# Fitting a minibinder helix to a Lactobacillaceae redox protein

A protein surface that mixes acids, bases, small hydrophobic patches and exposed backbone poses an awkward chemical problem. A binder has to cover the greasy parts while giving nearby polar groups something in return for the water they lose. Here that surface belongs to a Lactobacillaceae redox protein annotated as a regulator of disulfide bond formation, and the binder is a 69-residue minibinder that meets it mainly through its first helix.

Target sequence: MEELRLSDFPILYTTQAVNEDGIEGHAYIPNGLEVAVSSPLKAVPGSNPEQLIGLALSTCLNATLEAIEKEHGQTHQSKVVTTVKMSRDRFGYQFFLDARVTIPEVDAETAARWLAIAETRCPVAKLVGPSANVTIQLA

Starting binder sequence: QPKTPAEIEFEDASELKIHAMRKSLKAAREEAEDSGSGEAIEAARRTKRVVARGIERTEREYERFLESQ

Predicted starting complex, target first:
């Protein structure tokens, strides 16, 4: 039985993501990225949790595919497009994530195998994939 | 240091086994949530235990393979 605790592997990277302003203002990494945020329900410029989680999944999954492509003698050619939708639910809001993956220059069976491997390896996919609201498939 | 072809093949096979087990657990949890039945909930708990052991075994087999290289 696997226990839920700090892993036996050393921590390789730590950062902090800060929001002091709520839905309108800024979110930031100390001494790093700063992002203007605003409600997705208003016509105001800014990012939002929908965009940030979509970018997190697309980036992490595609970086994982890049490593797989290189291991198998391919240059990086894969692409991940994550569609994020938000709706109400009974007590608040919910997200749906639908990641569509293109892995060119290999046959469909190989693409399916590499995607399955990427889902096992990718840390963001491991965090969100258990949710029924998350789908990861070939495009 | 680059992986050998044998390492890539063994690792791929290990990760495909783990993926299938995780997919099976997700399906069992969704069935339990959809039906709400005590039988489905207990099946999901059993699947969770079986999957956890299966992942551990797969990881140990991969580690032993690496030690043999």
């Amino acid at each position: 039985m696997e226990e839920l605790r700090l892993s036996d592997f050393p921590i390789l990277y730590t950062t902090q993501a800060v929001n002091e302003d709520g839905i309108e203002g800024h979110a930031y990494i100390p001494n790093g990225l700063e992002v203007a945020v605003s409600s997705p329900l208003k016509a105001v410029p800014g990012s939002n949790p929908e965009q940030l989680i979509g970018l997190a999944l697309s980036t992490c999954l595609n970086a994982t595919l890049e490593a797989i492509e290189k291991e198998h003698g391919q240059t990086h050619q894969s692409k991940v497009v994550t569609t994020v939708k938000m709706s109400r639910d009974r007590f608040g809001y919910q997200f749906f994530l639908d990641a569509r993956v293109t892995i060119p220059e290999v046959d469909a069976e190989t693409a399916a195998r590499w995607l399955a491997i990427a889902e096992t390896r990718c840390p963001v996919a491991k965090l969100v994939g258990p949710s029924a609201n998350v789908t990861i498939q070939l495009a | 240091q680059p992986k050998t072809p044998a390492e890539i093949e063994f690792e791929d096979a290990s990760e495909l086994k783990i993926h299938a087990m995780r997919k099976s657990l997700k399906a069992a949890r969704e069935e339990a949530e959809d039906s709400g039945s005590g039988e489905a909930i207990e099946a999901a708990r059993r699947t969770k235990r079986v999957v956890a052991r299966g992942i551990e075994r797969t990881e140990r087999e991969y580690e032993r393979f690496l030690e043999s290289q």

All structures and binding outcomes here are computed predictions, not measurements. Each design edits the best sequence so far, called the reference, and is compared with it. The starting binder is the first reference.

## The start of the helix and its charged surroundings

The binder's Lys3, Ile8, Glu11 and Asp12 gather around the target's Glu71, His72 and Arg121. The middle of the binder helix then follows a target helix, and its far end reaches a target loop.

The first design carries I8L, and its predicted effect is to weaken binding. The binder's Ile8 rests against both Glu71 and His72 of the target, whereas leucine reaches only Glu71. The binder's Lys3 also loses its close packing with that glutamate. Leucine has the same atoms as isoleucine but branches one carbon farther out, so shape seems to matter here.

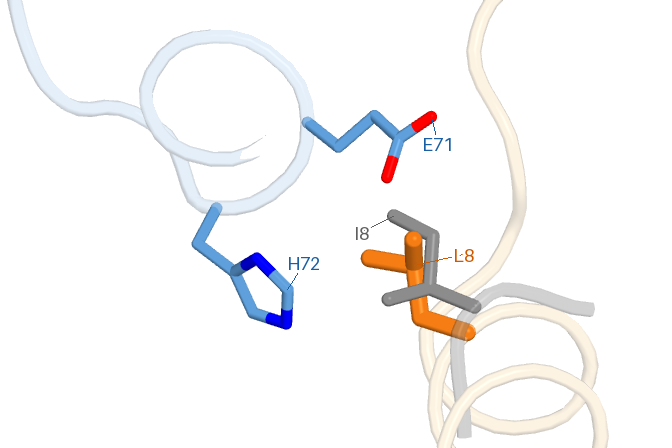
I8L beside the target's Glu71 and His72, with the old side chain in gray, the new one in orange and target residues in blue. Throughout, dashed lines are the polar contacts of just the one model drawn; the discussion ignores those that don't recur across predictions.

Predicted binding after E15V: reduced. The binder's Glu15 lies against the target's Ile117 and Thr120, makes a backbone hydrogen bond with Thr120 and forms a salt bridge with Arg121. Valine keeps the packing but loses the hydrogen bond and the salt bridge, which suggests that covering this spot with hydrocarbon is not enough.

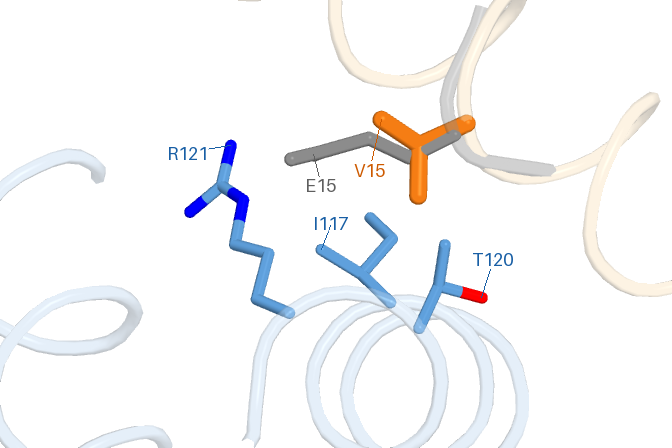
E15V with the target's Ile117, Thr120 and Arg121.

The I8Y design is predicted to underperform the reference by a wide margin. The binder can no longer be placed reliably on the target, so there are no new contacts to read. A tyrosine ring may simply be too large for the space that isoleucine fills beside the target's Glu71 and His72.

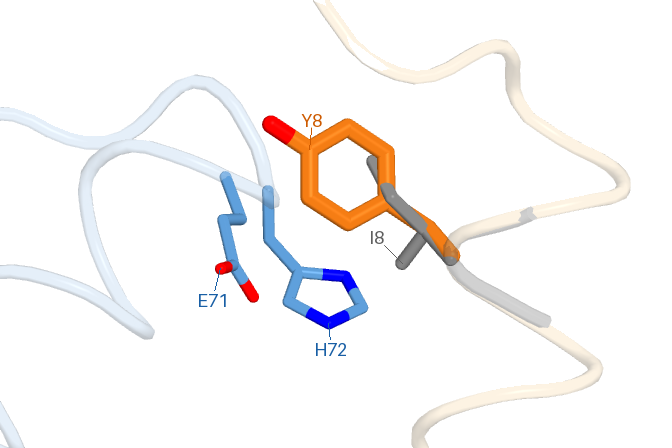
I8Y laid onto the reference pose, beside the target's Glu71 and His72.

## The two ends of the interface

In the model, K3M/K26H renders the binder far less sticky toward the target. In the reference, the binder's Lys3 reaches from a loop to form a salt bridge with the target's Glu71. At the other end, the binder's Lys26 hydrogen-bonds to the target backbone at Gly129, Ser131 and Val134. Methionine has no charge and histidine lacks lysine's reach, so both ends could be loosened, but with no dependable complex the two effects cannot be separated.

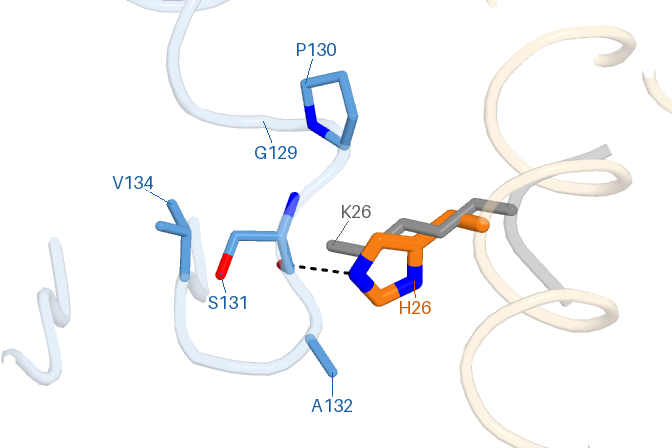
K26H with the target's Gly129, Pro130, Ser131, Ala132 and Val134.

Computed binding by the I8S design trails far behind that of the reference, and its position on the target is uncertain. Serine is small and polar, and it probably offers too little surface to replace isoleucine against the target's Glu71 and His72.

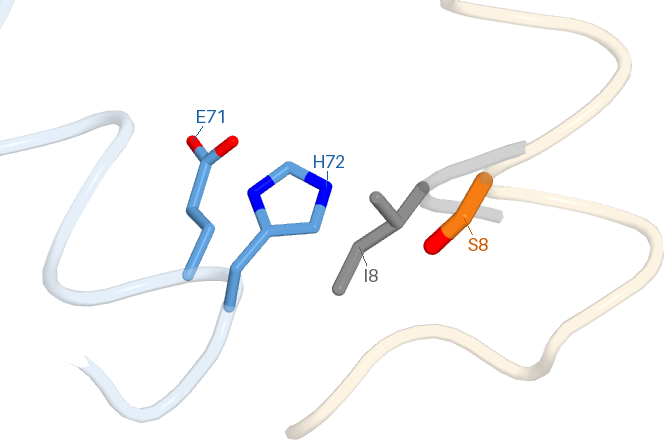
I8S next to the target's Glu71 and His72.

Let's talk about I8N. It is predicted to hurt binding badly, again leaving no clear docking arrangement. Asparagine comes closer to isoleucine in size, but its amide is costly to pull out of water. Taken together, the edits at binder position 8 point to a need for a compact hydrophobic group that branches near the backbone.

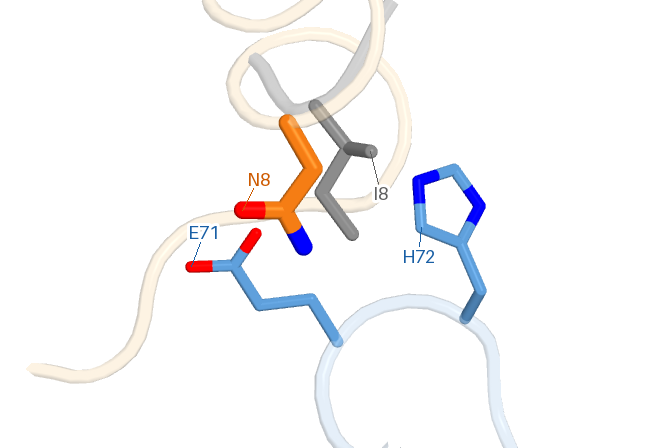
I8N overlaid on the reference pose, with the target's Glu71 and His72.

## Along the target helix and into the loop

What I18N/H19E does to predicted binding is weaken it sharply. The binder's Ile18 normally leans on the target's Thr120, while its His19 sits against the target's Ala116 and Glu119 and hydrogen-bonds to the latter. The edited binder has no trustworthy placement. Putting one acid beside another is a plausible cause, as is making the Thr120 contact polar, and either edit or both could be responsible.

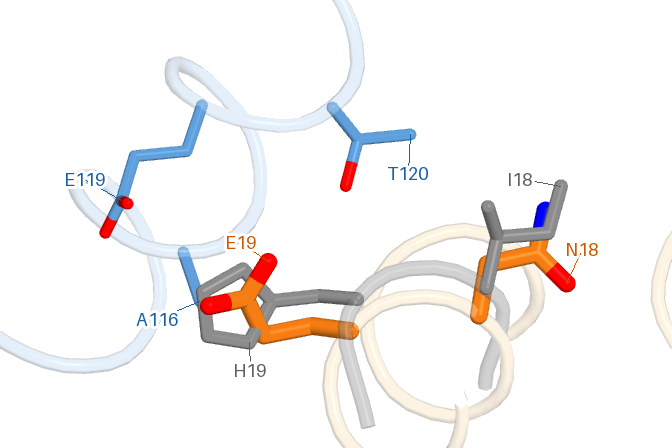
I18N/H19E laid onto the reference pose, with the target's Ala116, Glu119 and Thr120.

Modelled binding after K26D: greatly reduced. Aspartate only grazes the target's Gly129 and Pro130, and lysine's hydrogen bonds to the target backbone are gone. The binder's Glu30 also comes away from the target's Ala132. Lysine can donate hydrogen bonds to backbone carbonyls from the tip of a long chain, whereas a short carboxylate cannot and is likely to be repelled by them.

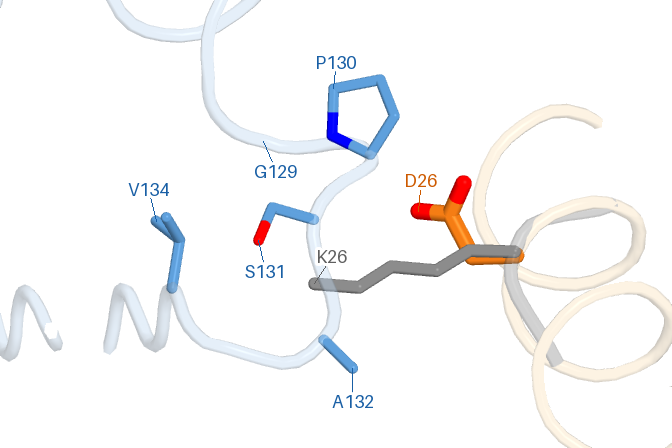
K26D beside the target's Gly129, Pro130, Ser131, Ala132 and Val134.

The L16Y/K26V design is expected to perform far below the reference, and no convincing complex emerges. The binder's Leu16 ordinarily nestles against the target's Arg113 and Ile117, where tyrosine may be too bulky. Valine's side chain, meanwhile, cannot supply the hydrogen bonds of the binder's Lys26. How the loss divides between the edits is unknown.

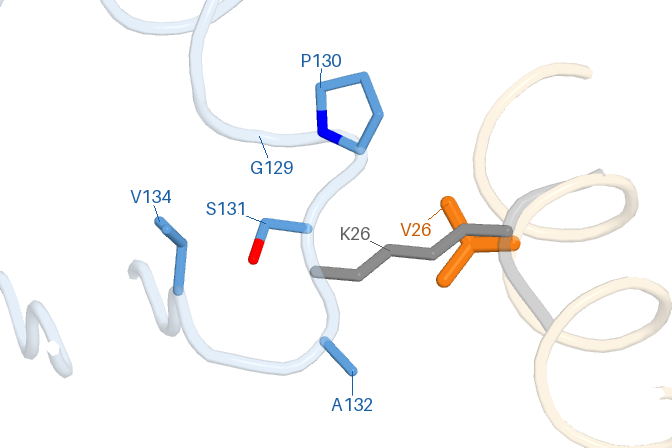
K26V overlaid on the reference pose, with the target's Gly129, Pro130, Ser131, Ala132 and Val134.

L16M/R22Y leaves the binder much less sticky in the prediction, with no settled way of sitting on the target. Methionine trades leucine's branched shape for a flexible chain. Tyrosine replaces the binder's Arg22, which hydrogen-bonds to the backbone of the target's Thr120 and lies along its Lys126. Losing that backbone bond could be costly, although neither edit is tested alone.

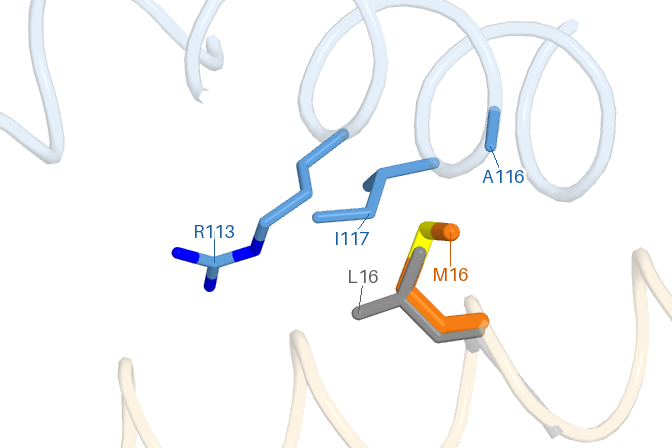
L16M laid onto the reference pose, near the target's Arg113, Ala116 and Ile117.

## The middle of the binding face

Predicted binding by the E15N design surpasses that of the reference. Asparagine keeps glutamate's packing against the target's Ile117 and Thr120, along with the backbone hydrogen bond to Thr120. It meets the target's Arg121 with a hydrogen bond in place of a salt bridge, and the binder's Asp12 now forms a salt bridge with that arginine.

One reading is that a neutral amide eases the crowding of negative charge near the binder's Glu11 and Asp12 while preserving polar contacts. Valine removes the same charge but gives up those contacts, which would explain the opposite results. E15N is carried forward in the new reference.

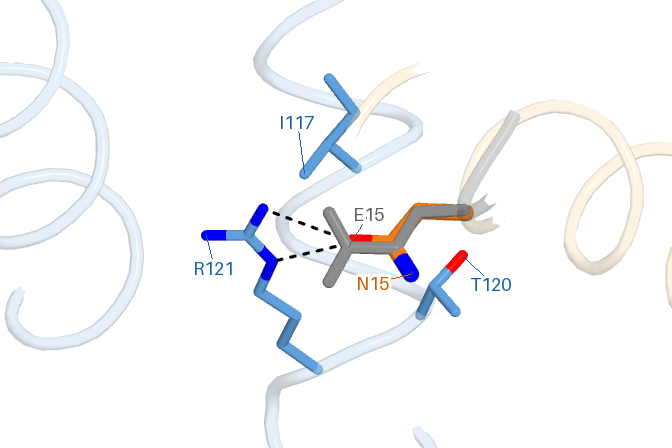
E15N with the target's Ile117, Thr120 and Arg121.

Now consider H19R. It is predicted to hurt binding severely, and the binder's placement becomes unreliable. Arginine might look like a natural partner for the target's Glu119, but the binder's His19 also holds a compact ring against that residue and the neighboring Ala116. A long, flexible chain may fail to reproduce this fit despite its attractive charge.

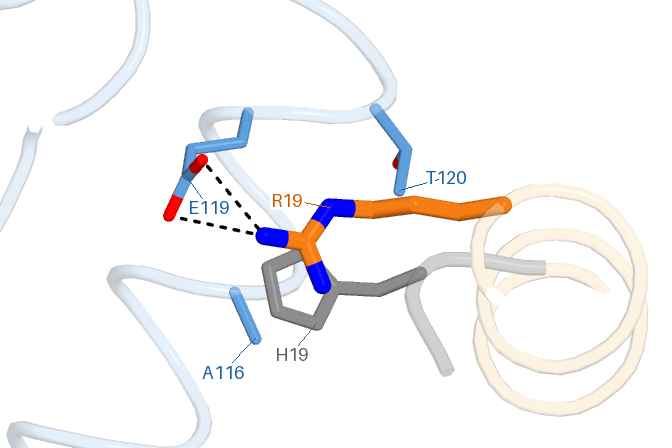
H19R beside the target's Ala116, Glu119 and Thr120.

## The edges of the site

The predicted effect of E30I is to strengthen binding. Both the old glutamate and the new isoleucine touch Ala132 in the target loop, so the partner stays the same while the chemistry changes. Alanine's side chain is just a methyl group, which probably suits a hydrophobic neighbor better than a charged one. E30I joins E15N in the reference.

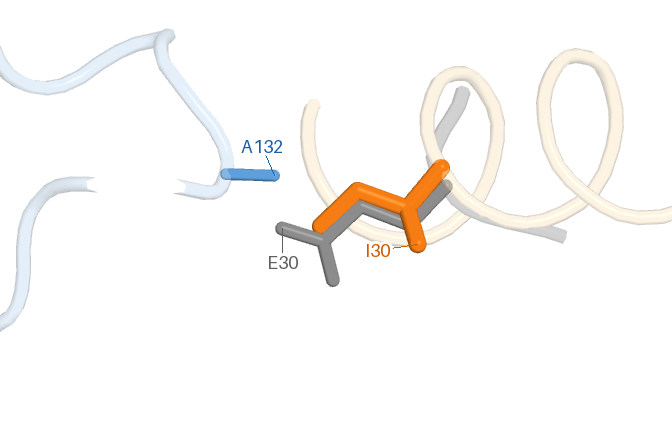
E30I next to the target's Ala132.

Computed binding after K3R/I30M: much reduced. The binder's Arg3 retains the salt bridge with the target's Glu71 but loses lysine's packing against it, and it still sits near the like-charged target Arg121. The binder's Met30 continues to touch the target's Ala132, while its Glu11 is no longer close to the target's Glu71. These modest shifts do not readily explain so large a drop, and neither edit can be singled out.

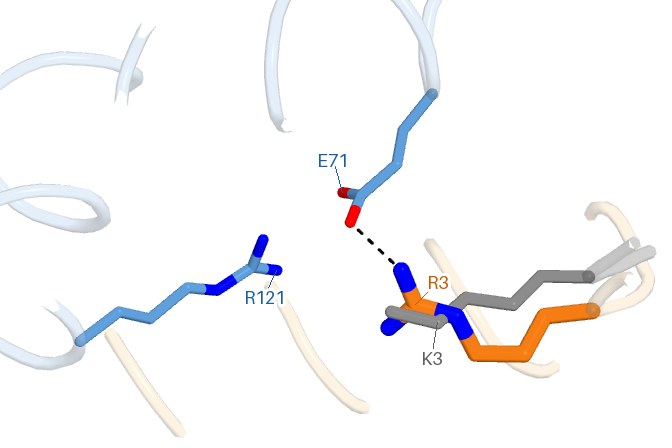
K3R with the target's Glu71 and Arg121.

## On and off the binding face

H19Y/Y62F makes the binder stickier toward the target in the model. The binder's Tyr19 covers the target's Ala116 and Glu119 as histidine does, though without the hydrogen bond to Glu119. Position 62, on the binder's second helix, has no lasting contact with the target as either tyrosine or phenylalanine.

The histidine hydrogen bond therefore looks dispensable, and a preference for a ring would fit every residue tried at position 19. Still, Y62F could act through the binder's own fold, so the gain belongs to the pair. Both edits pass into the reference.

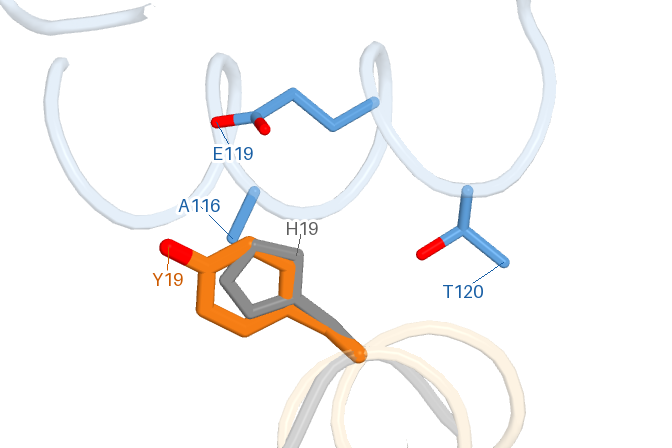
H19Y with the target's Ala116, Glu119 and Thr120.

The K26Y design falls far short of the reference in predicted binding. The binder's Lys26 touches the target's Pro130 in this reference and still hydrogen-bonds to the backbone of Gly129, Ser131 and Val134. Tyrosine lies against Gly129 and Pro130 but makes none of those bonds. As the other edits at this position also suggest, lysine's charged tip appears hard to replace.

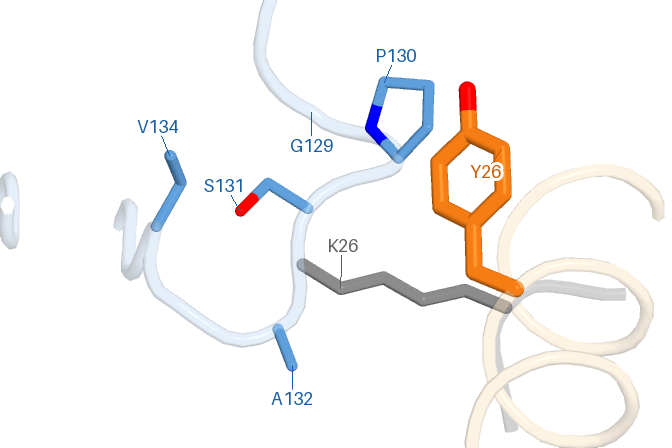
K26Y beside the target's Gly129, Pro130, Ser131, Ala132 and Val134.

Modelled binding by the K17M design lags far behind that of the reference, and the complex is no longer well defined. The binder's Lys17 is on the first helix but makes no consistent contact with the target, so the contacts do not explain this result. An indirect effect on the binder's structure is possible, and the reference keeps its lysine.

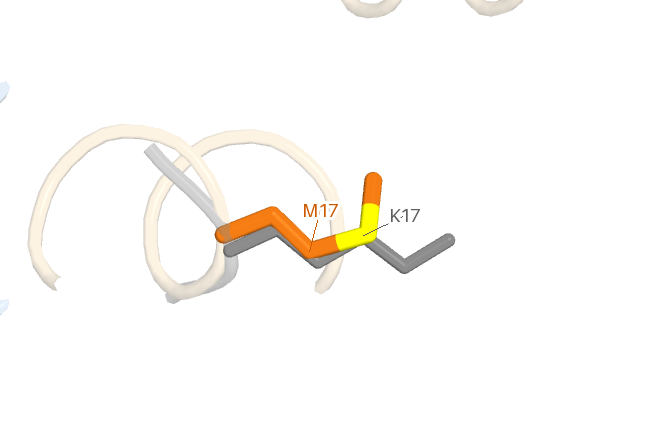
K17M, with no target residue close enough to be drawn.

## What this target wants from a binder

The best design overall carries E15N/H19Y/E30I/Y62F. It is predicted to bind far better than the starting binder, and its interface is modelled with confidence.

Final binder sequence: QPKTPAEIEFEDASNLKIYAMRKSLKAARIEAEDSGSGEAIEAARRTKRVVARGIERTEREFERFLESQ

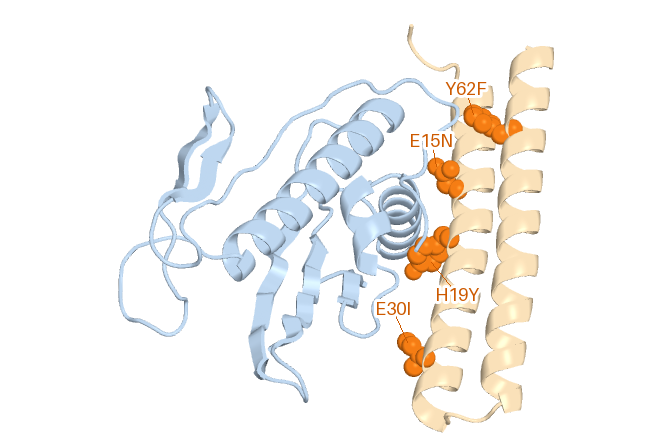
The whole final complex, with the target in pale blue, the binder in pale orange and the side chains that differ from the start as orange spheres.

At the start of the binder helix, the predictions favor isoleucine at position 8, against the target's Glu71 and His72. Larger, smaller, polar and differently branched replacements all fare worse. Around the target's Arg121, they favor a neutral hydrogen-bonding asparagine at binder position 15, with the binder's Glu11 and Asp12 supplying the salt bridges.

In the middle, the favored designs put a ring at binder position 19, over the target's Ala116 and Glu119, with tyrosine doing best in the company of Phe62. They also retain the binder's hydrophobic Leu16 and Ile18, its backbone-bonding Arg22 and its loop residue Lys3, although those four are changed only in paired edits. At the target loop, the predictions favor lysine at binder position 26 to engage the backbone, and isoleucine at position 30 to cover the target's Ala132.

The predictions argue against a purely hydrophobic side chain at binder position 15, arginine and possibly glutamate at 19, and aspartate or tyrosine in place of Lys26. They also caution against treating a residue such as the binder's Lys17 as free to change just because it has no partner on the target.